Designing a minibinder against the toxin CcdB

The surface of CcdB covered by this binder spans a loop rich in hydrophobic side chains, the strands beside it, and a helix that mixes charged and nonpolar residues. The 90-residue minibinder lays its second helix across this patch, while its first helix meets the loop.

Target sequence: MQYVVYRNIGNSAYPYLLDVQSDIIDMLNTRLMIPLFLKENFKGKVPIRLCPILTIEESDYIVMTHEMASIRVSMIGNEVIDVTSHRKQIKDALDFLIDGF

Starting binder sequence: SREEEIDRLVRAMVKLAFAIFSARREGSKRDAFLYRQEIAGAASQLLGEEAGQEIKDLLASDEDAFELLREGLRRASPAAYEAYERIMSE

Predicted starting complex, target first:
Amino acid sequence: MQYVVYRNIGNSAYPYLLDVQSDIIDMLNTRLMIPLFLKENFKGKVPIRLCPILTIEESDYIVMTHEMASIRVSMIGNEVIDVTSHRKQIKDALDFLIDGF
Amino acid sequence: SREEEIDRLVRAMVKLAFAIFSARREGSKRDAFLYRQEIAGAASQLLGEEAGQEIKDLLASDEDAFELLREGLRRASPAAYEAYERIMSE
């Protein structure tokens, strides 16, 4: 579901996936997902407007907007939290990715 | 069946082409970009990843999304193209 964070079933550096798939289509075997990266493990610098911060299960994660990908639904785990309250921030990050500043 | 899958996925792609058209009229490059990724997902599921990527690349143009989708399906699959023509004539 759009603006919901799910567990990433794969054993990857990205424990969570943020769903940005529209409501137009619900029958695909993939969904558009933005991976979340643990902030304390991040080396370097990304613009906060491109990569906003979400708190997931009491830790801060970077929304890696530029790493958005189509993810097979079989790799998408259980729902963790609905982040619709951050919709504007997430949309602004997507705008920044596409339009630049 | 394969015929039902073709019909369902081509209908989804037509809805997404309309969404791209509307997003571009409203000036939302974000929405047009996301809808293009979603069409690529539908095309990949139906026709394979290469066809999905080619259709996504065609739709990067700001030309008529319906004509670009039509051309992409025509290139990739006679069956998908025939379904597109039938659906658009409804």

All structures and binding outcomes here come from computation, and none has been measured. Each mutant is made from, and compared with, the best binder so far, called the incumbent.

1. Q: Binder Leu16, in helix 1, rests against target Ile24 and Ile25. Would Leu16→Arg be a gain or a loss for predicted binding?

A: A loss. The mutant has no reliable modelled placement on the target. A charged side chain probably suits these isoleucines less well than leucine does.

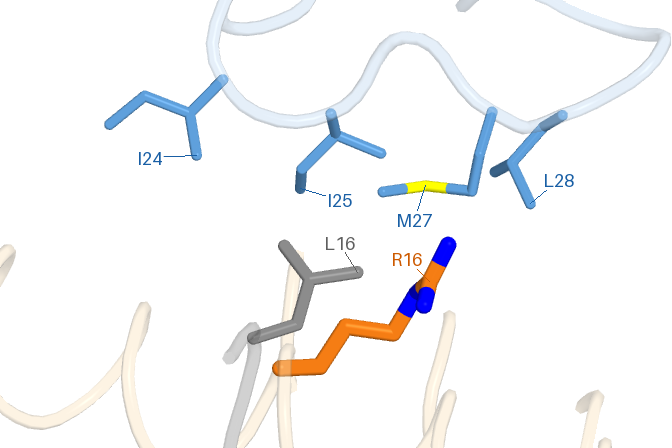
Leu16→Arg is shown with the old side chain in gray, the new one in orange, and target Ile24, Ile25, Met27 and Leu28 in blue. Only one of the repeated predictions is pictured each time, with dashes for its possible hydrogen bonds; the text counts only contacts that most of the models share.

2. Q: Binder Gly41, in helix 2, only grazes target Leu28. Does Gly41→Met leave predicted binding unchanged?

A: No, it goes down. No dependable complex emerges, so there are no new contacts to explain why methionine fares poorly in this sequence.

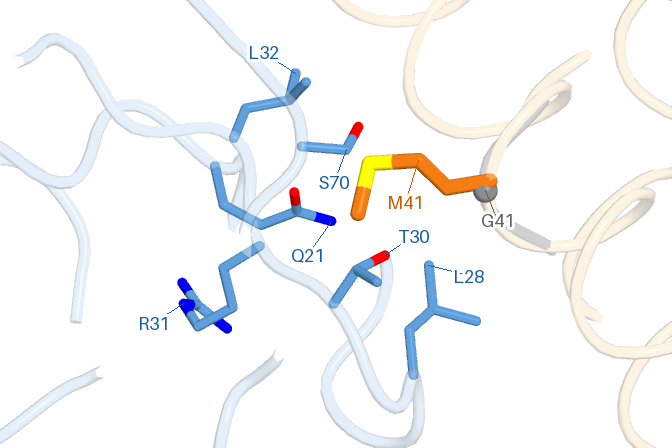
Gly41→Met is overlaid on the earlier pose beside target Gln21, Leu28, Thr30, Arg31, Leu32 and Ser70.

3. Q: Binder Ala12 touches target Ile25. Binder Glu38 lies against target Gln21, Ser22 and Leu32, hydrogen bonding to the serine's backbone and side chain. Assume Ala12→Arg and Glu38→Leu are introduced. Is binding predicted to drop?

A: Yes, it is predicted to drop, and the binder's position becomes uncertain. Leucine cannot make those hydrogen bonds, and arginine may crowd the loop. Either could be responsible.

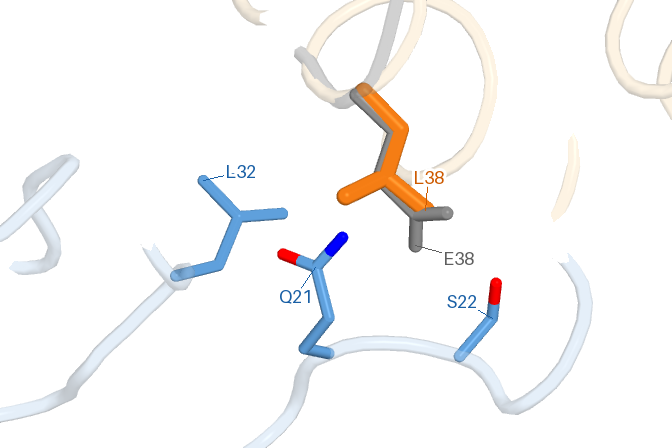
Glu38→Leu is overlaid on the earlier pose beside target Gln21, Ser22 and Leu32.

4. Q: Binder Leu16 covers target Ile24 and Ile25, and binder Glu38 bonds to target Ser22. Do Leu16→Lys and Glu38→Asp give better predicted affinity than the incumbent has?

A: No, poorer predicted affinity, with no convincing docking. Aspartate keeps the charge but may fall short of the serine, while lysine brings charge to a nonpolar patch. The two effects cannot be separated.

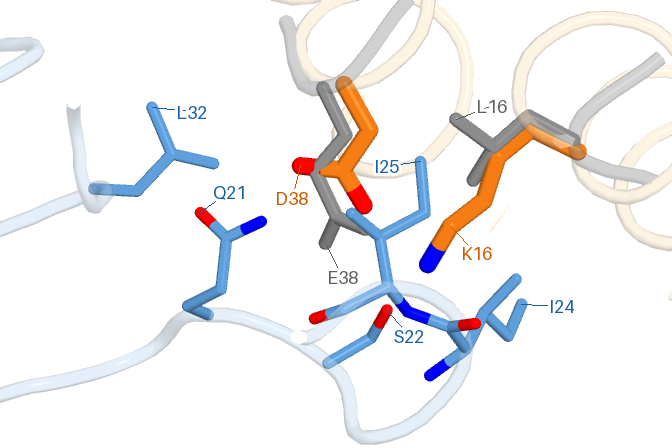
Glu38→Asp and Leu16→Lys are overlaid on the earlier pose beside target Gln21, Ser22, Ile24, Ile25 and Leu32.

5. Q: Binder Lys15 brushes target Ile24, and binder Tyr35 leans on target Ser22 and Ile24. Would Lys15→Met with Tyr35→Val be a gain or a loss for modelled binding?

A: A loss, and the complex is poorly defined. Valine may leave bare the loop surface that the aromatic ring covers, though the methionine could also contribute.

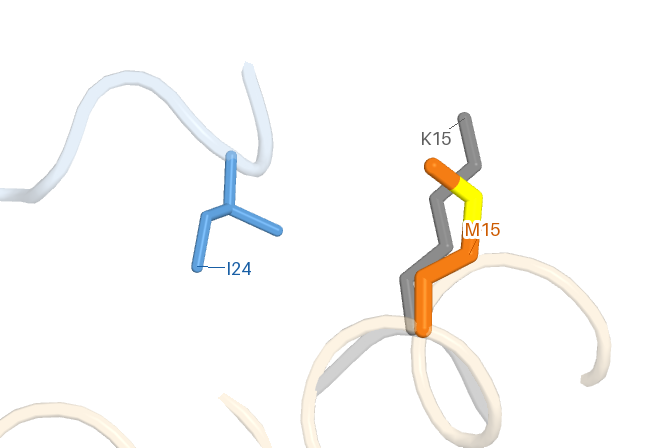
Lys15→Met is overlaid on the earlier pose beside target Ile24.

6. Q: Binder Arg30 lies along target Lys91, Leu94 and Asp95, forming a salt bridge with the aspartate while close to the lysine's like charge. Does Arg30→Ile leave predicted binding unchanged?

A: Yes, about unchanged, so the starting design remains the incumbent. Isoleucine touches the same residues without the salt bridge. Binder Lys29 gains a salt bridge to target Asp99, binder Ala12 reaches target Met27, and binder Phe33 takes over from Leu34 against target Met68. These shifts, with relief of the charge repulsion, may offset the lost bridge.

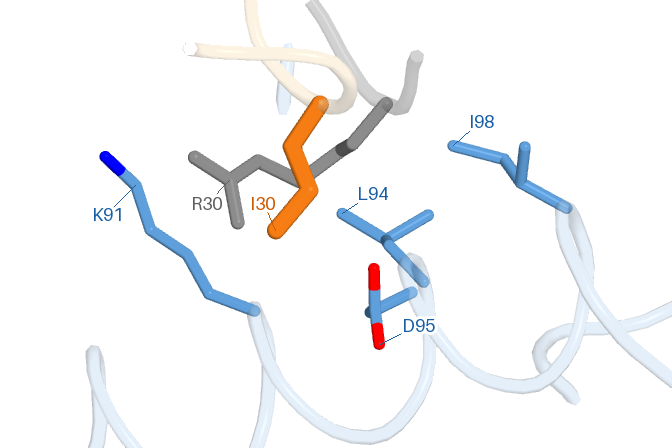
Arg30→Ile is shown with target Lys91, Leu94, Asp95 and Ile98.

7. Q: Binder Phe33 sits against Ile98 on the target's helix. Assume Phe33→Val is introduced. Is binding predicted to drop?

A: Yes, it is predicted to drop, and the binder cannot be placed with confidence. Valine is hydrophobic too, but probably too short to span the gap that the ring fills.

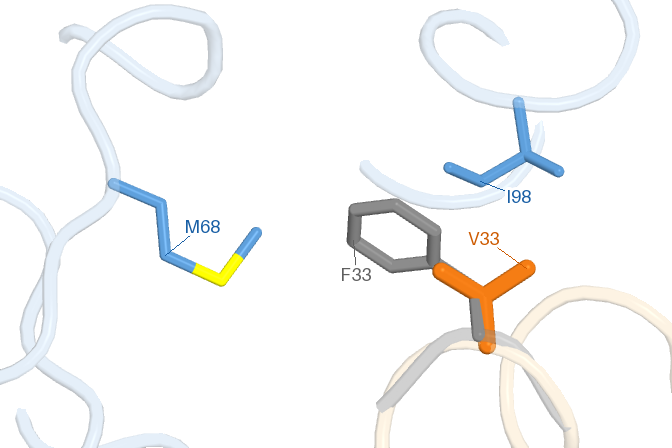
Phe33→Val is overlaid on the earlier pose beside target Met68 and Ile98.

8. Q: Binder Phe33 meets target Ile98, while binder Glu38 bonds to target Ser22. Do Phe33→Glu and Glu38→Ile give better computed affinity than the incumbent has?

A: No, poorer computed affinity, without a trustworthy bound structure. The pair puts charge at a hydrophobic contact and a hydrocarbon at a hydrogen-bonding one. Either mismatch could account for the result.

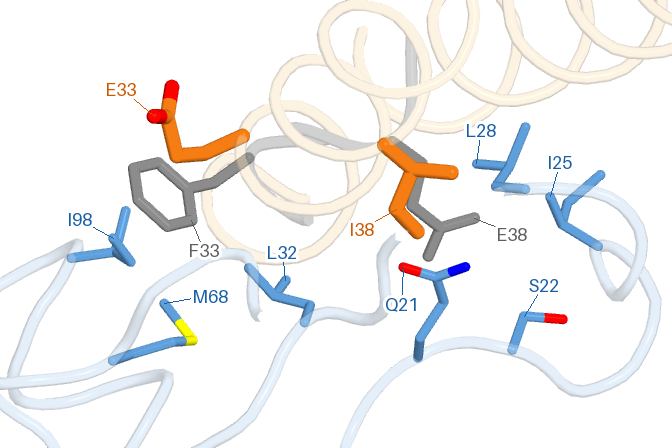
Glu38→Ile and Phe33→Glu are shown with target Gln21, Ser22, Ile25, Leu28, Leu32, Met68 and Ile98.

9. Q: Binder Leu16 nestles against target Ile24 and Ile25. Would Leu16→Phe be a gain or a loss for predicted binding?

A: A loss, with the binding arrangement unresolved. Since both phenylalanine and arginine fare worse, this site probably depends on leucine's size and shape as well as its nonpolar character.

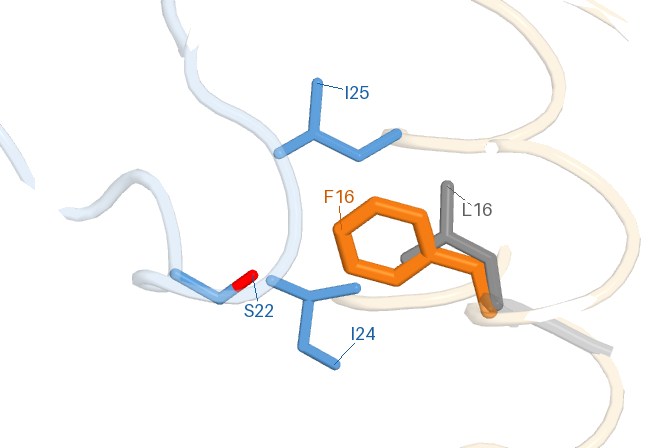
Leu16→Phe is overlaid on the earlier pose beside target Ser22, Ile24 and Ile25.

10. Q: Binder Arg8, in helix 1, skims target Met27, and binder Ala40, in helix 2, makes no consistent target contact. Do Arg8→Glu and Ala40→Lys leave predicted binding unchanged?

A: No, it goes up greatly, and both mutations enter the incumbent. Neither new side chain holds a steady contact with the target. Elsewhere, binder Ala12, Leu34 and Ala42 gain contacts with target Met27, Leu94 and Leu28, respectively. The altered charges may help the helices settle, but the contacts offer no direct explanation, and neither mutation can be credited alone.

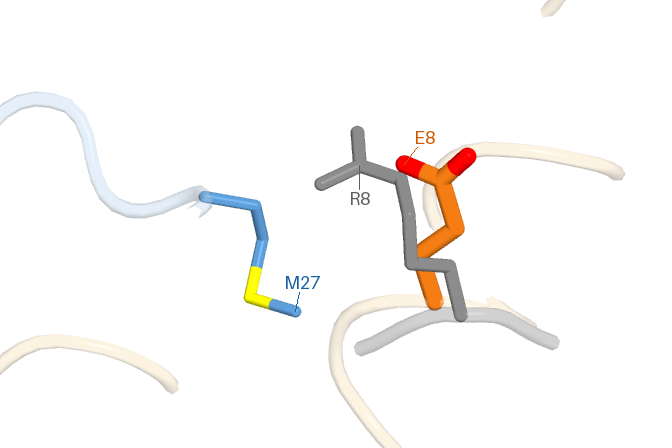
Arg8→Glu is shown with target Met27.

11. Q: Binder Gly41 now lightly touches target Leu28 and Thr30. Assume Gly41→Tyr is introduced. Is binding predicted to drop?

A: Yes, it is predicted to drop sharply. Tyrosine reaches Leu32 and Ser70 on the target's strands, but binder Leu34 loses target Leu94. The broad, rigid ring may fit only by shifting helix 2, so new contacts need not mean a better interface.

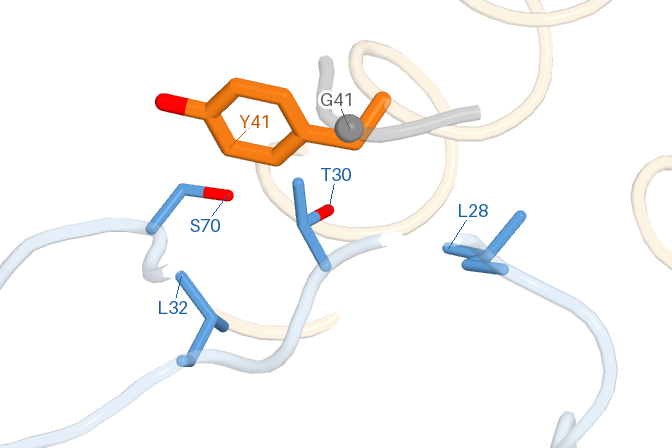
Gly41→Tyr is shown with target Leu28, Thr30, Leu32 and Ser70.

12. Q: Binder Ala42 presses against target Leu28. Does Ala42→Met give better predicted affinity than the incumbent has?

A: No, far poorer predicted affinity, and no credible placement. Alanine already reaches the target, so there is probably little room for a longer side chain.

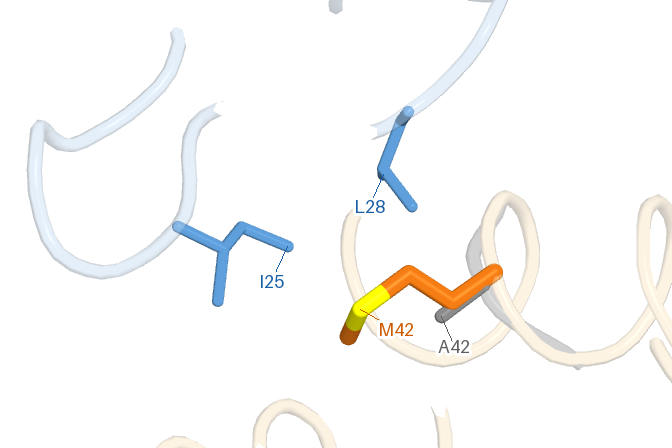
Ala42→Met is overlaid on the earlier pose beside target Ile25 and Leu28.

13. Q: Binder Arg30 keeps its salt bridge to target Asp95 and also touches target Lys91, Leu94 and Ile98. Would Arg30→Val be a gain or a loss for computed binding?

A: A large loss, leaving the binder's position in doubt. Valine gives up the salt bridge and may be too short to preserve the packing that isoleucine keeps in mutant 6. The two mutants have different parents, however, so length may not be the whole story.

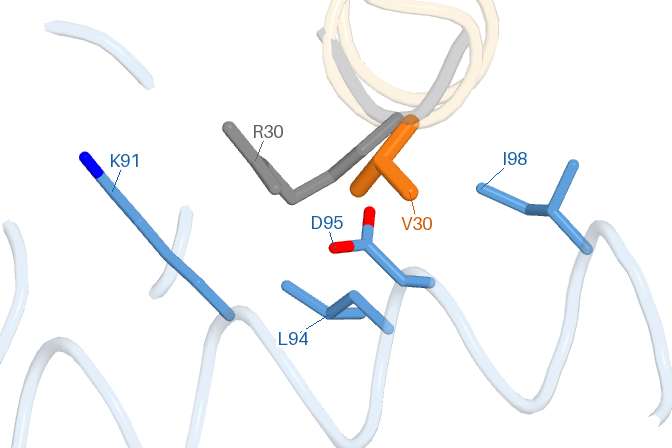
Arg30→Val is overlaid on the earlier pose beside target Lys91, Leu94, Asp95 and Ile98.

14. Q: Binder Ala12 rests on target Ile25 and Met27. Does Ala12→Gly leave predicted binding unchanged?

A: No, it goes up, and Gly12 joins Glu8 and Lys40 in the incumbent. Glycine only grazes target Ile25. Binder Glu8 now lies against target Met27, while binder Ala42 eases off target Leu28. Removing the methyl group may let helix 1 sit more comfortably against the loop.

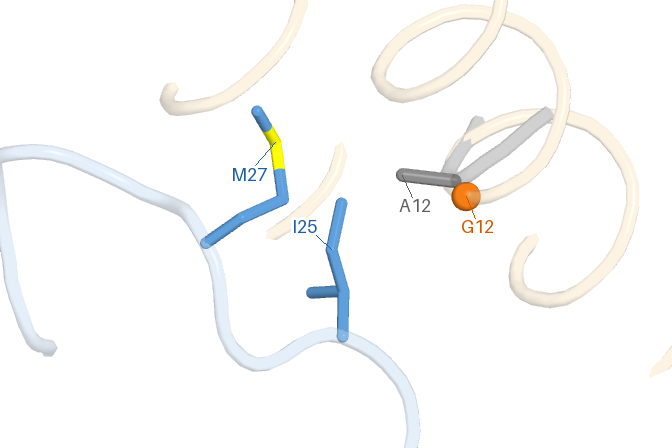
Ala12→Gly is shown with target Ile25 and Met27.

15. Q: Binder Gly41 still makes only glancing contact with target Leu28 and Thr30. Assume Gly41→Met is introduced into this incumbent. Is binding predicted to drop?

A: No, it is predicted to rise, and Met41 is carried forward. It stretches across target Leu28, Thr30, Arg31, Leu32 and Ser70, while binder Gln37 gives up target Leu32. Flexible methionine may follow this surface in a way that tyrosine cannot. The same mutation lowers predicted binding in mutant 2, so its benefit appears to depend on one or more of the mutations adopted since.

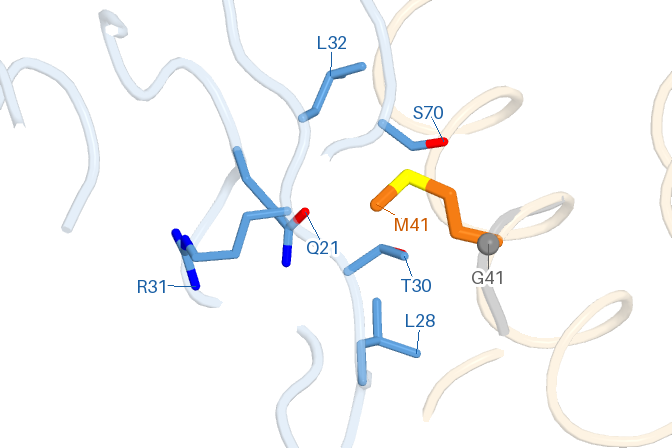
Gly41→Met is shown with target Gln21, Leu28, Thr30, Arg31, Leu32 and Ser70.

16. Q: Binder Leu16 covers target Ile24 and Ile25, and binder Ala42 just brushes target Ile25 and Leu28. Do Leu16→Asn and Ala42→Gly give better modelled affinity than the incumbent has?

A: No, far poorer modelled affinity, with no well-defined complex. Polar asparagine probably matches the isoleucines badly, in keeping with the other Leu16 replacements. Glycine may also loosen helix 2, and this pair cannot distinguish the causes.

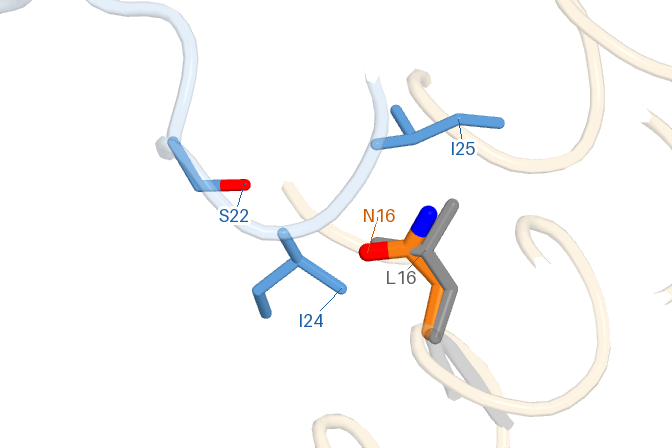
Leu16→Asn is overlaid on the earlier pose beside target Ser22, Ile24 and Ile25.

17. Q: Binder Glu38 touches target Gln21 and bonds to target Ser22, while binder Ala42 skims target Ile25 and Leu28. Would Glu38→Leu with Ala42→Glu be a gain or a loss for predicted binding?

A: A large loss, and the docking is unreliable. Leucine cannot keep the hydrogen bonds, and the new glutamate would put charge and bulk beside hydrophobic residues. Either or both may be to blame.

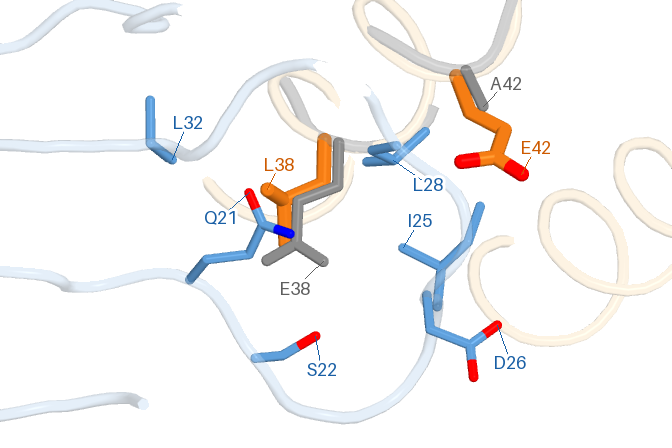
Glu38→Leu and Ala42→Glu are overlaid on the earlier pose beside target Gln21, Ser22, Ile25, Asp26, Leu28 and Leu32.

The best design overall is mutant 15, which carries Arg8→Glu, Ala12→Gly, Ala40→Lys and Gly41→Met. Its interface is modelled with confidence, and its predicted binding is far better than the starting design's.

Final binder sequence: SREEEIDELVRGMVKLAFAIFSARREGSKRDAFLYRQEIKMAASQLLGEEAGQEIKDLLASDEDAFELLREGLRRASPAAYEAYERIMSE

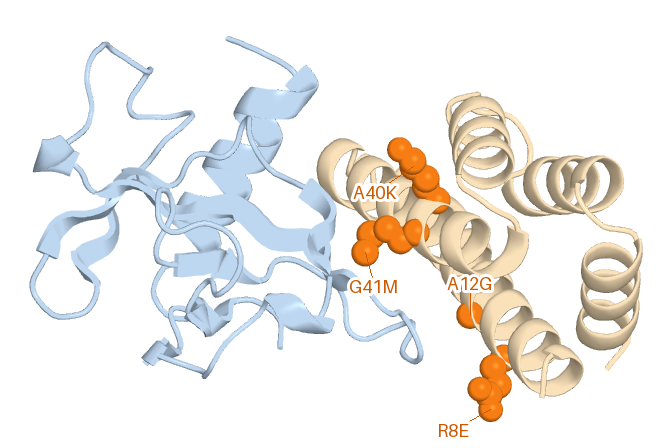
The final complex is shown with the target in pale blue, the binder in pale orange, and side chains that differ from the start as orange spheres.

Along CcdB's loop, the predictions favor closely fitted packing: binder Leu16 against target Ile24 and Ile25, with small side chains nearby, glycine at binder position 12 and alanine at 42. They also favor keeping binder Glu38, which hydrogen bonds to target Ser22, and Tyr35 beside it, although these are only ever changed in pairs with other residues. Binder Gln45 bonds to the backbone of target Met27 and Asn29, but its importance is untested.

On the target's helix, the predictions favor a large hydrophobic side chain, binder Phe33, against target Ile98. Binder position 30 seems to need enough reach to lie along target Lys91, Leu94 and Asp95: arginine serves, as does isoleucine in the starting design. Over the strands, they favor flexible methionine at binder position 41, a benefit seen only with Glu8, Gly12 and Lys40 already present.

The predictions argue against charged, polar or aromatic replacements for binder Leu16, valine at binder positions 30 or 33, tyrosine at 41, and added bulk at 42. They also favor retesting a rejected mutation once the binder around it has changed.